The target was a putative pterin-4-alpha-carbinolamine dehydratase from the Terrabacteria group, with the sequence: MAELLNDEEISDALTKLPTWQREGDSITRTAELASFGQAMEAVNRVAELAESVNHHPDIDIRWRNVTFRLSTHSAGGLTAKDVSLAEQIDETIDNL

The starting binder was an antibody Fv, comprising heavy-chain (HC) and light-chain (LC) variable domains: VH: EVTLKESGPALVKPTQTLTLTCTFSGFSLSTSSFGSGWIRQPPGKALEWLANISRKDKKRYNPSLKNRLTISKDTSKNQVVLTMTNMDPVDTATYYCARRIHFGFSVWGQGTMVTVSS VL: DIQMTQSPSSLSASVGDRVTITCLASEDIYGNLAWYQQKPGKAPKLLIYAADKLESGVPSRFSGSGSGTDYTLTISSLQPEDFATYYCQQSRRGLSTFGGGTKVEIK

Here is the predicted structure of the unmutated complex.
Amino acid sequence: MAELLNDEEISDALTKLPTWQREGDSITRTAELASFGQAMEAVNRVAELAESVNHHPDIDIRWRNVTFRLSTHSAGGLTAKDVSLAEQIDETIDNL
Amino acid sequence: EVTLKESGPALVKPTQTLTLTCTFSGFSLSTSSFGSGWIRQPPGKALEWLANISRKDKKRYNPSLKNRLTISKDTSKNQVVLTMTNMDPVDTATYYCARRIHFGFSVWGQGTMVTVSS
Amino acid sequence: DIQMTQSPSSLSASVGDRVTITCLASEDIYGNLAWYQQKPGKAPKLLIYAADKLESGVPSRFSGSGSGTDYTLTISSLQPEDFATYYCQQSRRGLSTFGGGTKVEIK
Repeated sequence: MAELLNDEEISDALTKLPTWQREGDSITRTAELASFGQAMEAVNRVAELAESVNHHPDIDIRWRNVTFRLSTHSAGGLTAKDVSLAEQIDETIDNL
Repeated sequence: EVTLKESGPALVKPTQTLTLTCTFSGFSLSTSSFGSGWIRQPPGKALEWLANISRKDKKRYNPSLKNRLTISKDTSKNQVVLTMTNMDPVDTATYYCARRIHFGFSVWGQGTMVTVSS
Repeated sequence: DIQMTQSPSSLSASVGDRVTITCLASEDIYGNLAWYQQKPGKAPKLLIYAADKLESGVPSRFSGSGSGTDYTLTISSLQPEDFATYYCQQSRRGLSTFGGGTKVEIK
């Protein structure tokens, strides 16, 4: 079972994730892509990543703006899996 | 099926520049989100990561070797190239290229042994 | 730089034994850890990624666990083909560091 991060651990993790913001028991990033096509490519590549680790973001798509929301629902908050996936999502977007 | 093959000289003299090429088959560098990297292993010693290059040409280098390494790719030839300057006998190793996935290196070449000797 | 300390450096075991190998990271790597098997004269083979995910085609007797700085590879019942050297690797933030390796030898 994944262990919950406390507030200090979350704050420390977020210092290395400047594109992400904490919202209660989740973290979010909104990425503005160059086009709707690139936004869909970002979504599809993130989906492949999420499936490979069996940990999935909530995804909101508004034209070329994509919002990713991470939380570990089974643990009731944020875990190392959310931090790891956030870093990998950033890398995925950087490689579009 | 993805395969990788390293090519380059088996023998290099001290101070010379080593150039190694990794050729990908069954996988296109131009259309894939996966990156690639280089790892070396001196005889009887541990693996040492050298460099990564991403689809969009983002490069990362082992900090202890950064001033000696250059990684690049040629998508038209489906190749990744590593250059290492000022070779020394301690750089004698097997050099591997590998396909990078999110959390590691999923496919490795067979490796090429490079000996640095006068 | 994140340093990886792998232990033990070698061990002797018999077929059927349960084997554990550990890696300690110098800072939190949030599960960004892979395990590799390498047989003499061969390239490494990926076994485990993301700390606990089994790579396709890898036998289920291999498992990974751990969090934070402490990670473990377990072989539940050692087989003759498992005598090899094992490496951990962290890949946090696009930089990679390998552990020193653990040679698993027949007793």

The site was largely helical. With residues numbered sequentially along each chain, target Glu41, Glu87, Glu91 and Asp94 formed salt bridges with HC Arg55, LC Arg92, HC Arg100 and HC Lys58, respectively. Target Leu49, Val53 and Gln88 lay against CDR-H3, and target Ala80 and Val83 against CDR-L1.

All structures were predicted, and effects on binding were inferred from their interface scores rather than measured. Each mutant was compared with its template, the best design up to that point.

## LC Arg93Phe

The LC Arg93Phe mutant outperformed the starting design in silico and became the template. The CDR-L3 arginine had contacted target Lys16 and Glu87, hydrogen bonding to the Lys16 backbone. Phenylalanine lost that bond but kept both neighbours, reached target Leu17 and made a backbone hydrogen bond to Glu87. A ring may have suited this partly aliphatic patch, although the pose and several HC contacts also shifted.

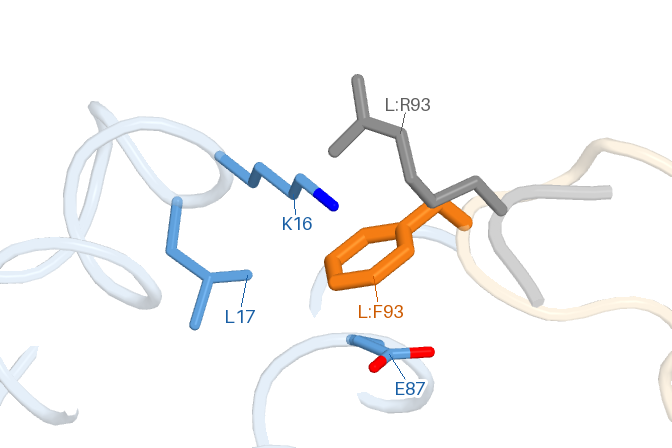
LC Arg93Phe is shown with the old side chain in gray, the new in orange, and target Lys16, Leu17 and Glu87 in blue. The close-ups each come from a single predicted structure, whose polar contacts are dashed; the description keeps to bonds found in a majority of the models.

## LC Lys53Asp

LC Lys53Asp was far inferior by the score. The CDR-L2 lysine had rested against target Ser52, and the mutant could not be placed reliably. Negative charge may have been unwelcome on this acidic face, but that single contact did not explain so large an effect.

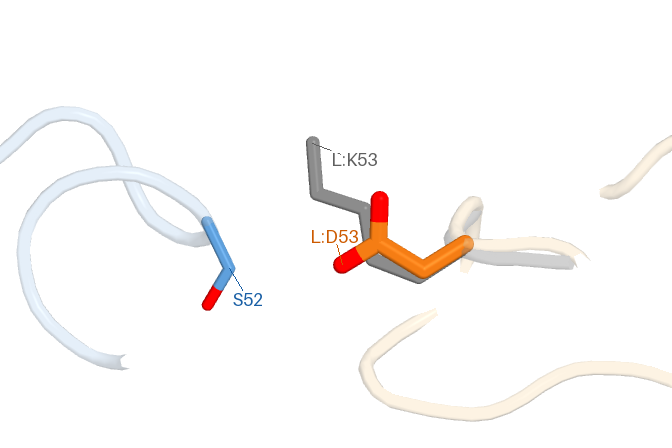
LC Lys53Asp is laid onto the template's pose beside target Ser52.

## HC Ser33Val and Phe34Glu

Together, HC Ser33Val and Phe34Glu were expected to give a much weaker binder. In CDR-H1, the Ser33 backbone had hydrogen bonded to target Arg45, while Phe34 had grazed target Asn95. No dependable complex emerged, and neither mutation could be blamed individually.

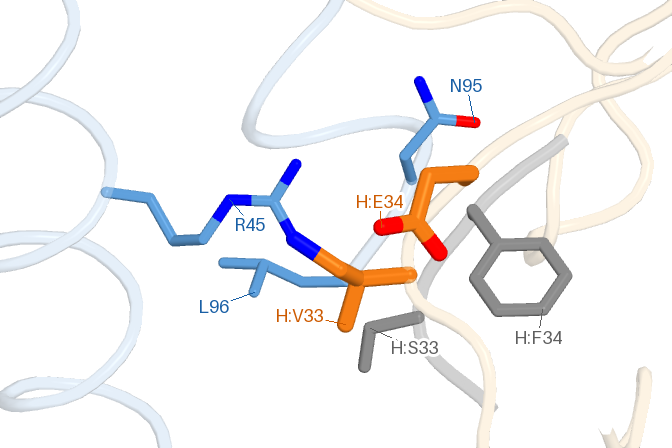
HC Ser33Val and Phe34Glu appear with target Arg45, Asn95 and Leu96.

## LC Lys53His and Phe93Tyr

The mutant carrying LC Lys53His and Phe93Tyr underperformed in silico. Histidine preserved the contact with target Ser52, whereas tyrosine retained target Glu87 packing but lost the backbone hydrogen bond and the contacts with target Lys16 and Leu17. This suggested a poorer fit at LC position 93, though the mutations were not separated.

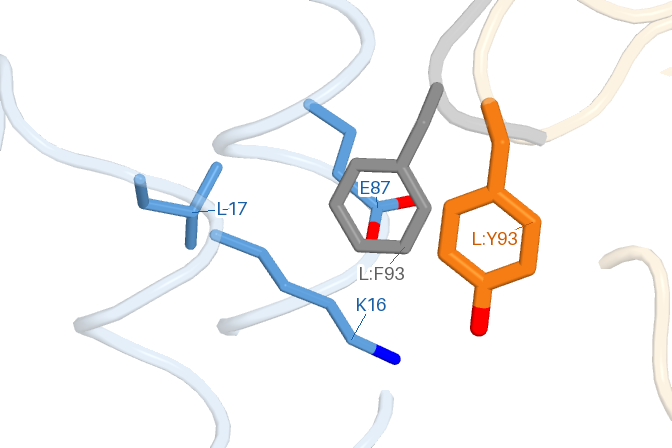
LC Phe93Tyr is drawn with target Lys16, Leu17 and Glu87.

## HC Ser33Glu

HC Ser33Glu left the score essentially unchanged and was not retained. In place of serine's backbone hydrogen bond, glutamate formed a salt bridge with target Arg45 and touched target Leu96. It also approached target Glu41, whose like charge may have offset the gain.

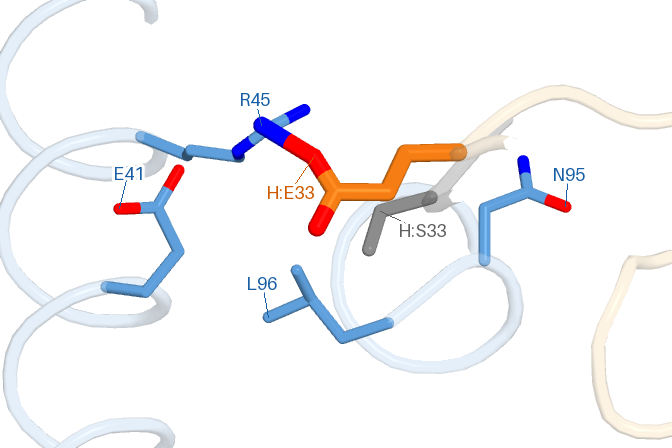
HC Ser33Glu is shown among target Glu41, Arg45, Asn95 and Leu96.

## LC Gly94Asn

LC Gly94Asn performed on a par with the template in silico. Asparagine settled against target Glu91, which the CDR-L3 glycine had only brushed, but the added contact brought no evident benefit and glycine was kept.

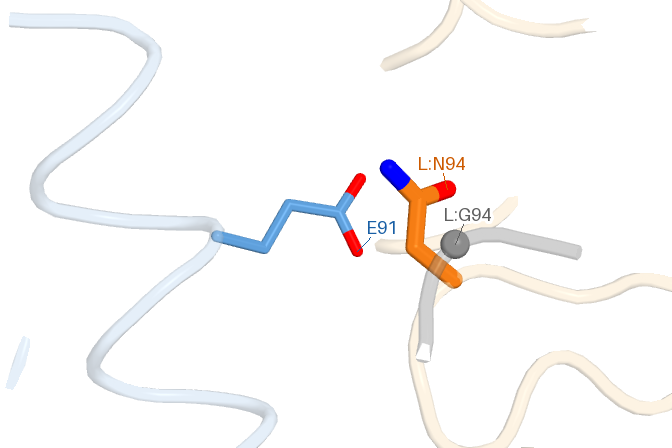
LC Gly94Asn appears beside target Glu91.

## HC Arg100Leu

A far weaker binder was expected from HC Arg100Leu. The mutation removed the salt bridge between CDR-H3 and target Glu91, and the binding mode became uncertain. Leucine presumably left that carboxylate without a suitable partner.

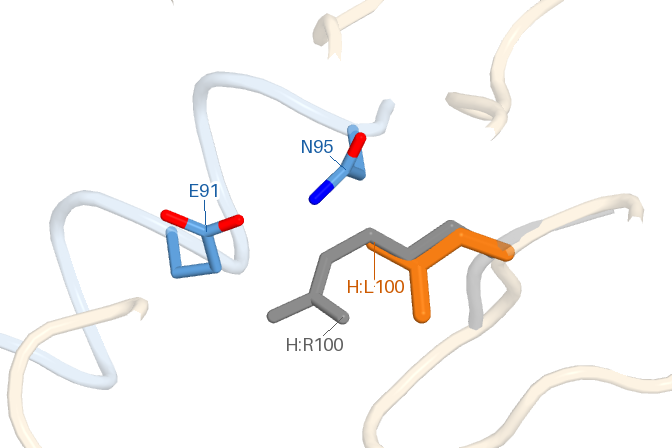
HC Arg100Leu is drawn with target Glu91 and Asn95.

## HC Arg100Phe and Phe103Lys

Combining HC Arg100Phe with Phe103Lys gave a mutant that greatly underperformed in silico. It lacked both the arginine paired with target Glu91 and the ring that had covered target Leu49, Gln88 and Glu91, and no reliable pose was found. Given the preceding mutant, losing the arginine may have been sufficient.

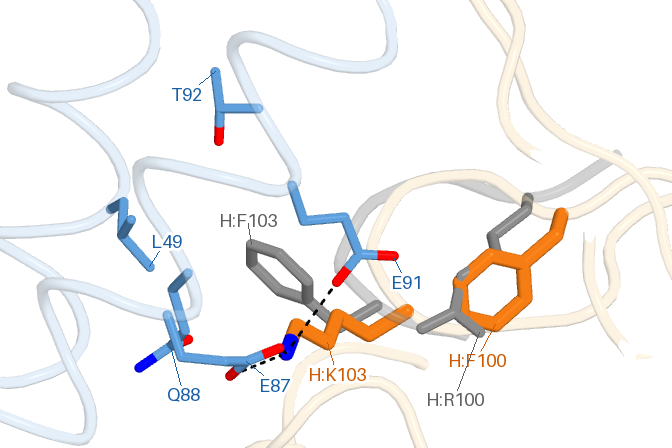
HC Arg100Phe and Phe103Lys are shown with target Leu49, Glu87, Gln88, Glu91 and Thr92.

## LC Lys53Asn

By the score, LC Lys53Asn was comparable to the template, which was kept. Lysine's packing against target Ser52 gave way to glancing contacts with Ser52 and Val53, and a shift in pose exchanged several contacts elsewhere. Lysine thus appeared dispensable, suggesting that aspartate had been penalized for its charge.

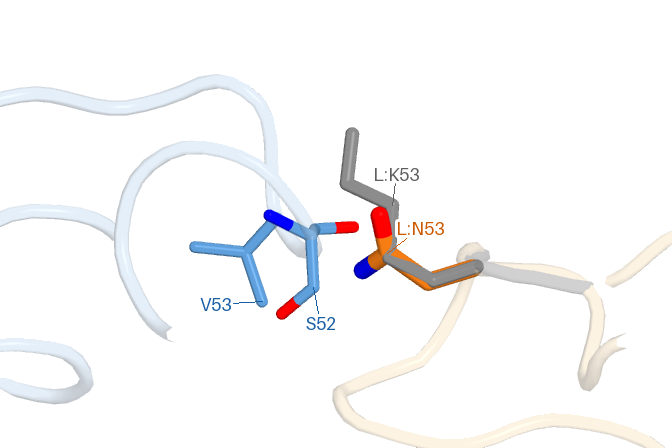
LC Lys53Asn appears with target Ser52 and Val53, the template laid onto the new pose.

## LC Gly31Leu and Gly94Ser

LC Gly31Leu with Gly94Ser was far superior by the score, and both were carried forward. In CDR-L1, glycine had made no persistent contact, whereas leucine lay against target Ala80 and Lys81. LC Ser94, like its predecessor, only skimmed target Glu91. The new nonpolar packing was the likelier cause, but it was not tested alone. The pose also shifted, with HC His102 replacing HC Phe103 against target Leu49.

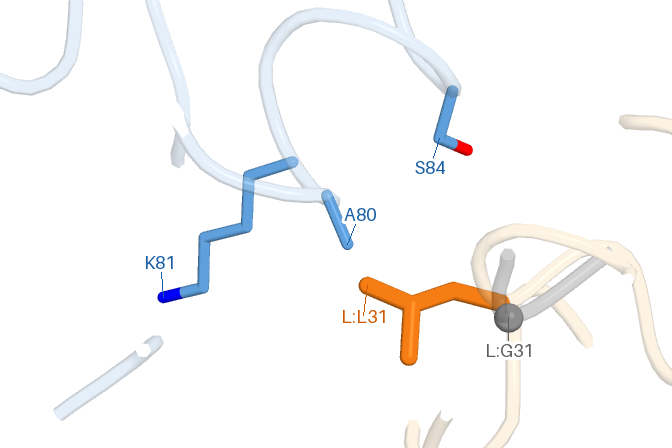
LC Gly31Leu is shown with target Ala80, Lys81 and Ser84, the previous binder laid onto the new pose.

## HC Leu29Ser and Ser33Gly

HC Leu29Ser plus Ser33Gly made little difference in silico, and neither was adopted. HC position 29 had no stable target contact before or after. Glycine gave up the hydrogen bond and packing that serine now made with target Arg45, suggesting that these contributed little.

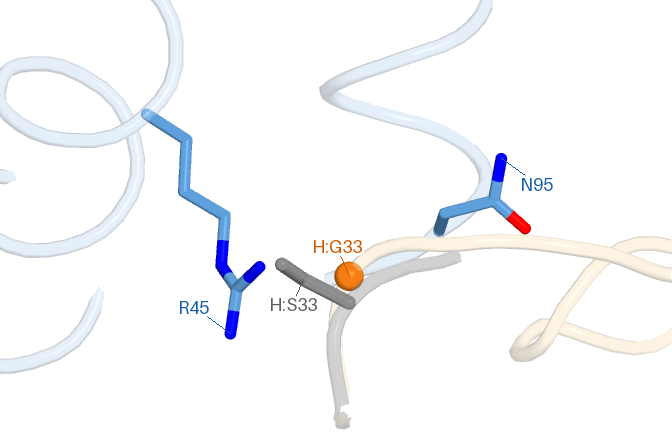
HC Ser33Gly is drawn near target Arg45 and Asn95.

## HC Ser33Ile and LC Arg92Leu

The mutant with HC Ser33Ile and LC Arg92Leu was expected to be a much weaker binder. Isoleucine still touched target Arg45, without serine's hydrogen bond. In CDR-L3, leucine lost arginine's packing and salt bridge with target Glu87, and LC Asn32 also lost its hydrogen bond to that residue. Depriving Glu87 of these partners was a plausible cause, although isoleucine may have contributed.

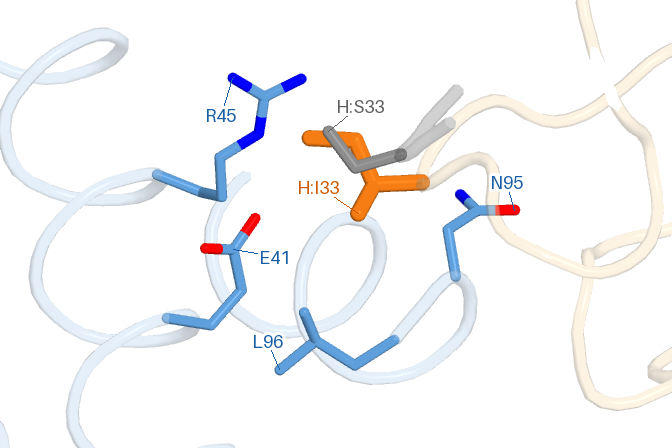
HC Ser33Ile appears among target Glu41, Arg45, Asn95 and Leu96.

## LC Arg92His

LC Arg92His was inferior by the score. Histidine stayed against target Glu87 but offered a hydrogen bond in place of the salt bridge, implying that a full positive charge was preferred there.

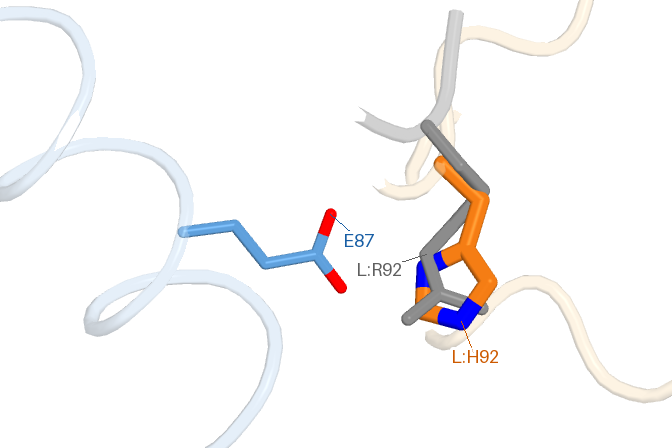
LC Arg92His is shown beside target Glu87.

## HC Ser33Glu on the updated template

Introduced again, HC Ser33Glu outperformed the template in silico and was retained. A salt bridge replaced serine's hydrogen bond to target Arg45, with packing preserved. This time glutamate made no close approach to target Glu41, perhaps owing to the intervening shift in pose, which could explain the different outcome. HC Phe34 also gained contact with target Glu91, and CDR-H2 contacts rearranged.

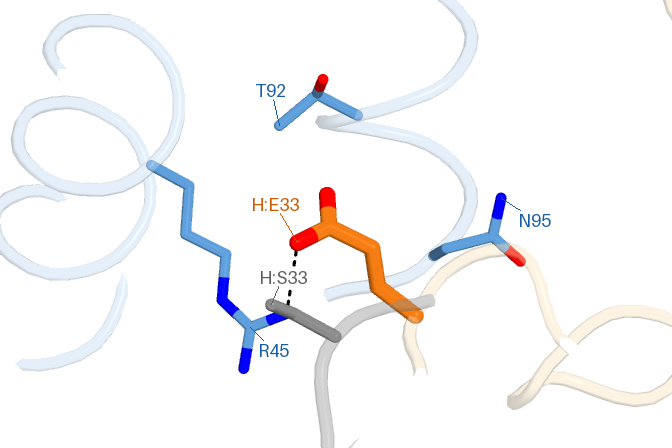
HC Ser33Glu is drawn with target Arg45, Thr92 and Asn95.

## HC Lys56Phe and LC Tyr30Asn

Paired, HC Lys56Phe and LC Tyr30Asn underperformed severely in silico. The CDR-H2 lysine had contacted target Asn95 and Leu96, hydrogen bonding to the latter's backbone. The CDR-L1 tyrosine had covered target Ala13, Ala80 and Val83, with a backbone hydrogen bond to target Ser84. The mutant yielded no trustworthy pose, so the loss could not be apportioned.

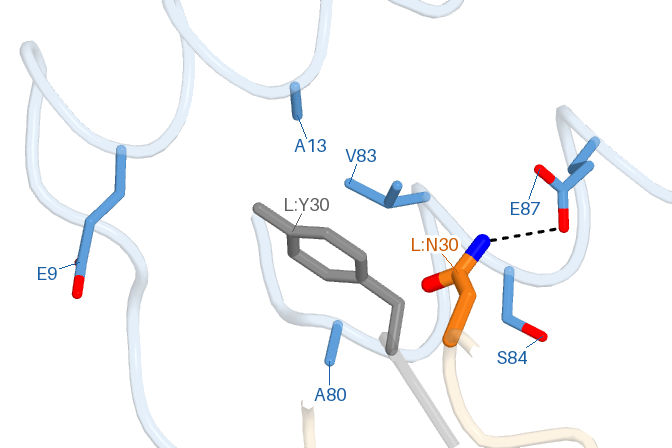
LC Tyr30Asn appears with target Glu9, Ala13, Ala80, Val83, Ser84 and Glu87.

## HC Ser36Gly

HC Ser36Gly was expected to bind about as well as the template and was not kept. Neither residue at this CDR-H1 position consistently reached the target.

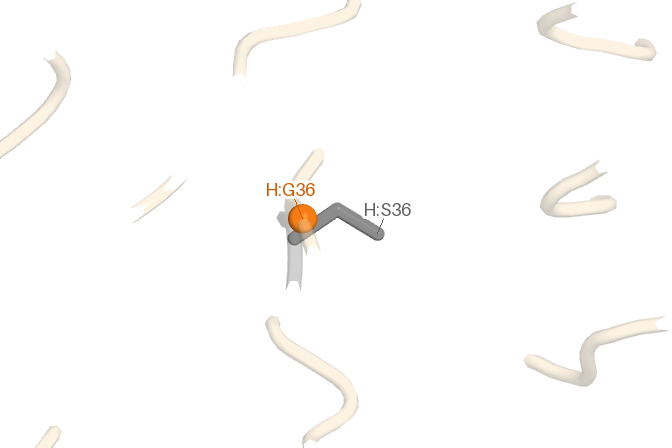
HC Ser36Gly is shown with no target residue close enough to draw.

## LC Phe93Lys

LC Phe93Lys was far inferior by the score. Lysine still contacted target Lys16 and hydrogen bonded to its backbone, but lost phenylalanine's contacts with target Leu17 and Glu87. LC Arg92 also came near target Lys16, so lost packing and crowded positive charges probably both contributed.

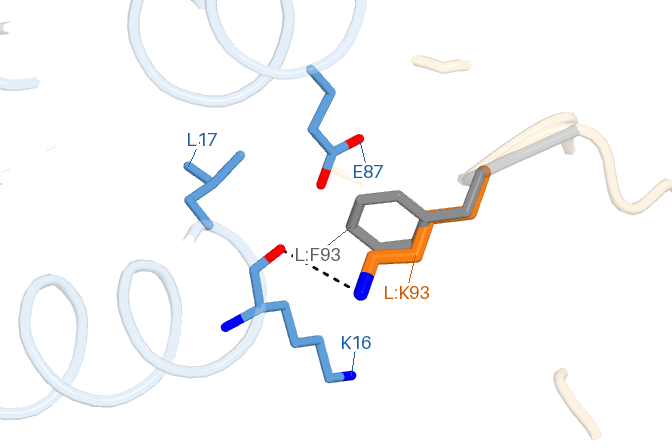
LC Phe93Lys is drawn with target Lys16, Leu17 and Glu87.

## The resulting design

The best design carried HC Ser33Glu with LC Gly31Leu, Arg93Phe and Gly94Ser. Its interface was confidently predicted, and it was expected to be a much stronger binder than the start. Its sequence was: VH: EVTLKESGPALVKPTQTLTLTCTFSGFSLSTSEFGSGWIRQPPGKALEWLANISRKDKKRYNPSLKNRLTISKDTSKNQVVLTMTNMDPVDTATYYCARRIHFGFSVWGQGTMVTVSS VL: DIQMTQSPSSLSASVGDRVTITCLASEDIYLNLAWYQQKPGKAPKLLIYAADKLESGVPSRFSGSGSGTDYTLTISSLQPEDFATYYCQQSRFSLSTFGGGTKVEIK

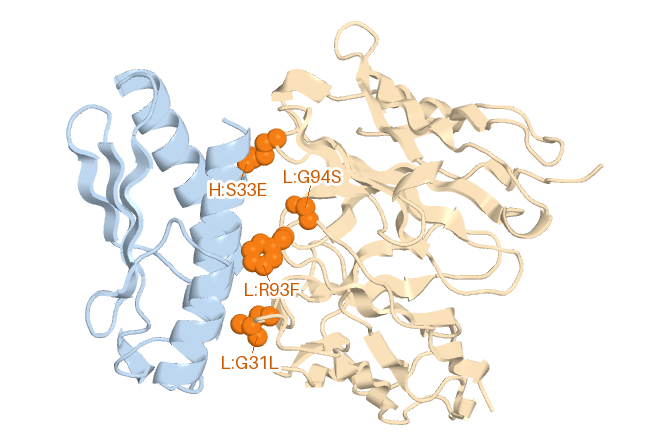
The whole final complex is shown with the target in pale blue, the binder in pale orange, and side chains differing from the start as orange spheres.

Overall, the predictions favored positive partners for the target's acidic residues, most clearly HC Arg100 for Glu91 and LC Arg92 for Glu87. Around these, they favored nonpolar bulk: LC Phe93 against target Lys16 and Leu17, and probably LC Leu31 against target Ala80 and Lys81. LC Tyr30, HC Lys56 and HC Phe103 also carried contacts, though they were mutated only in pairs. Glutamate at HC position 33 complemented target Arg45, but helped only in the model where it avoided target Glu41. The predictions disfavored replacing either key arginine with a neutral residue, placing aspartate at LC position 53, or exchanging the ring at LC position 93 for a basic side chain.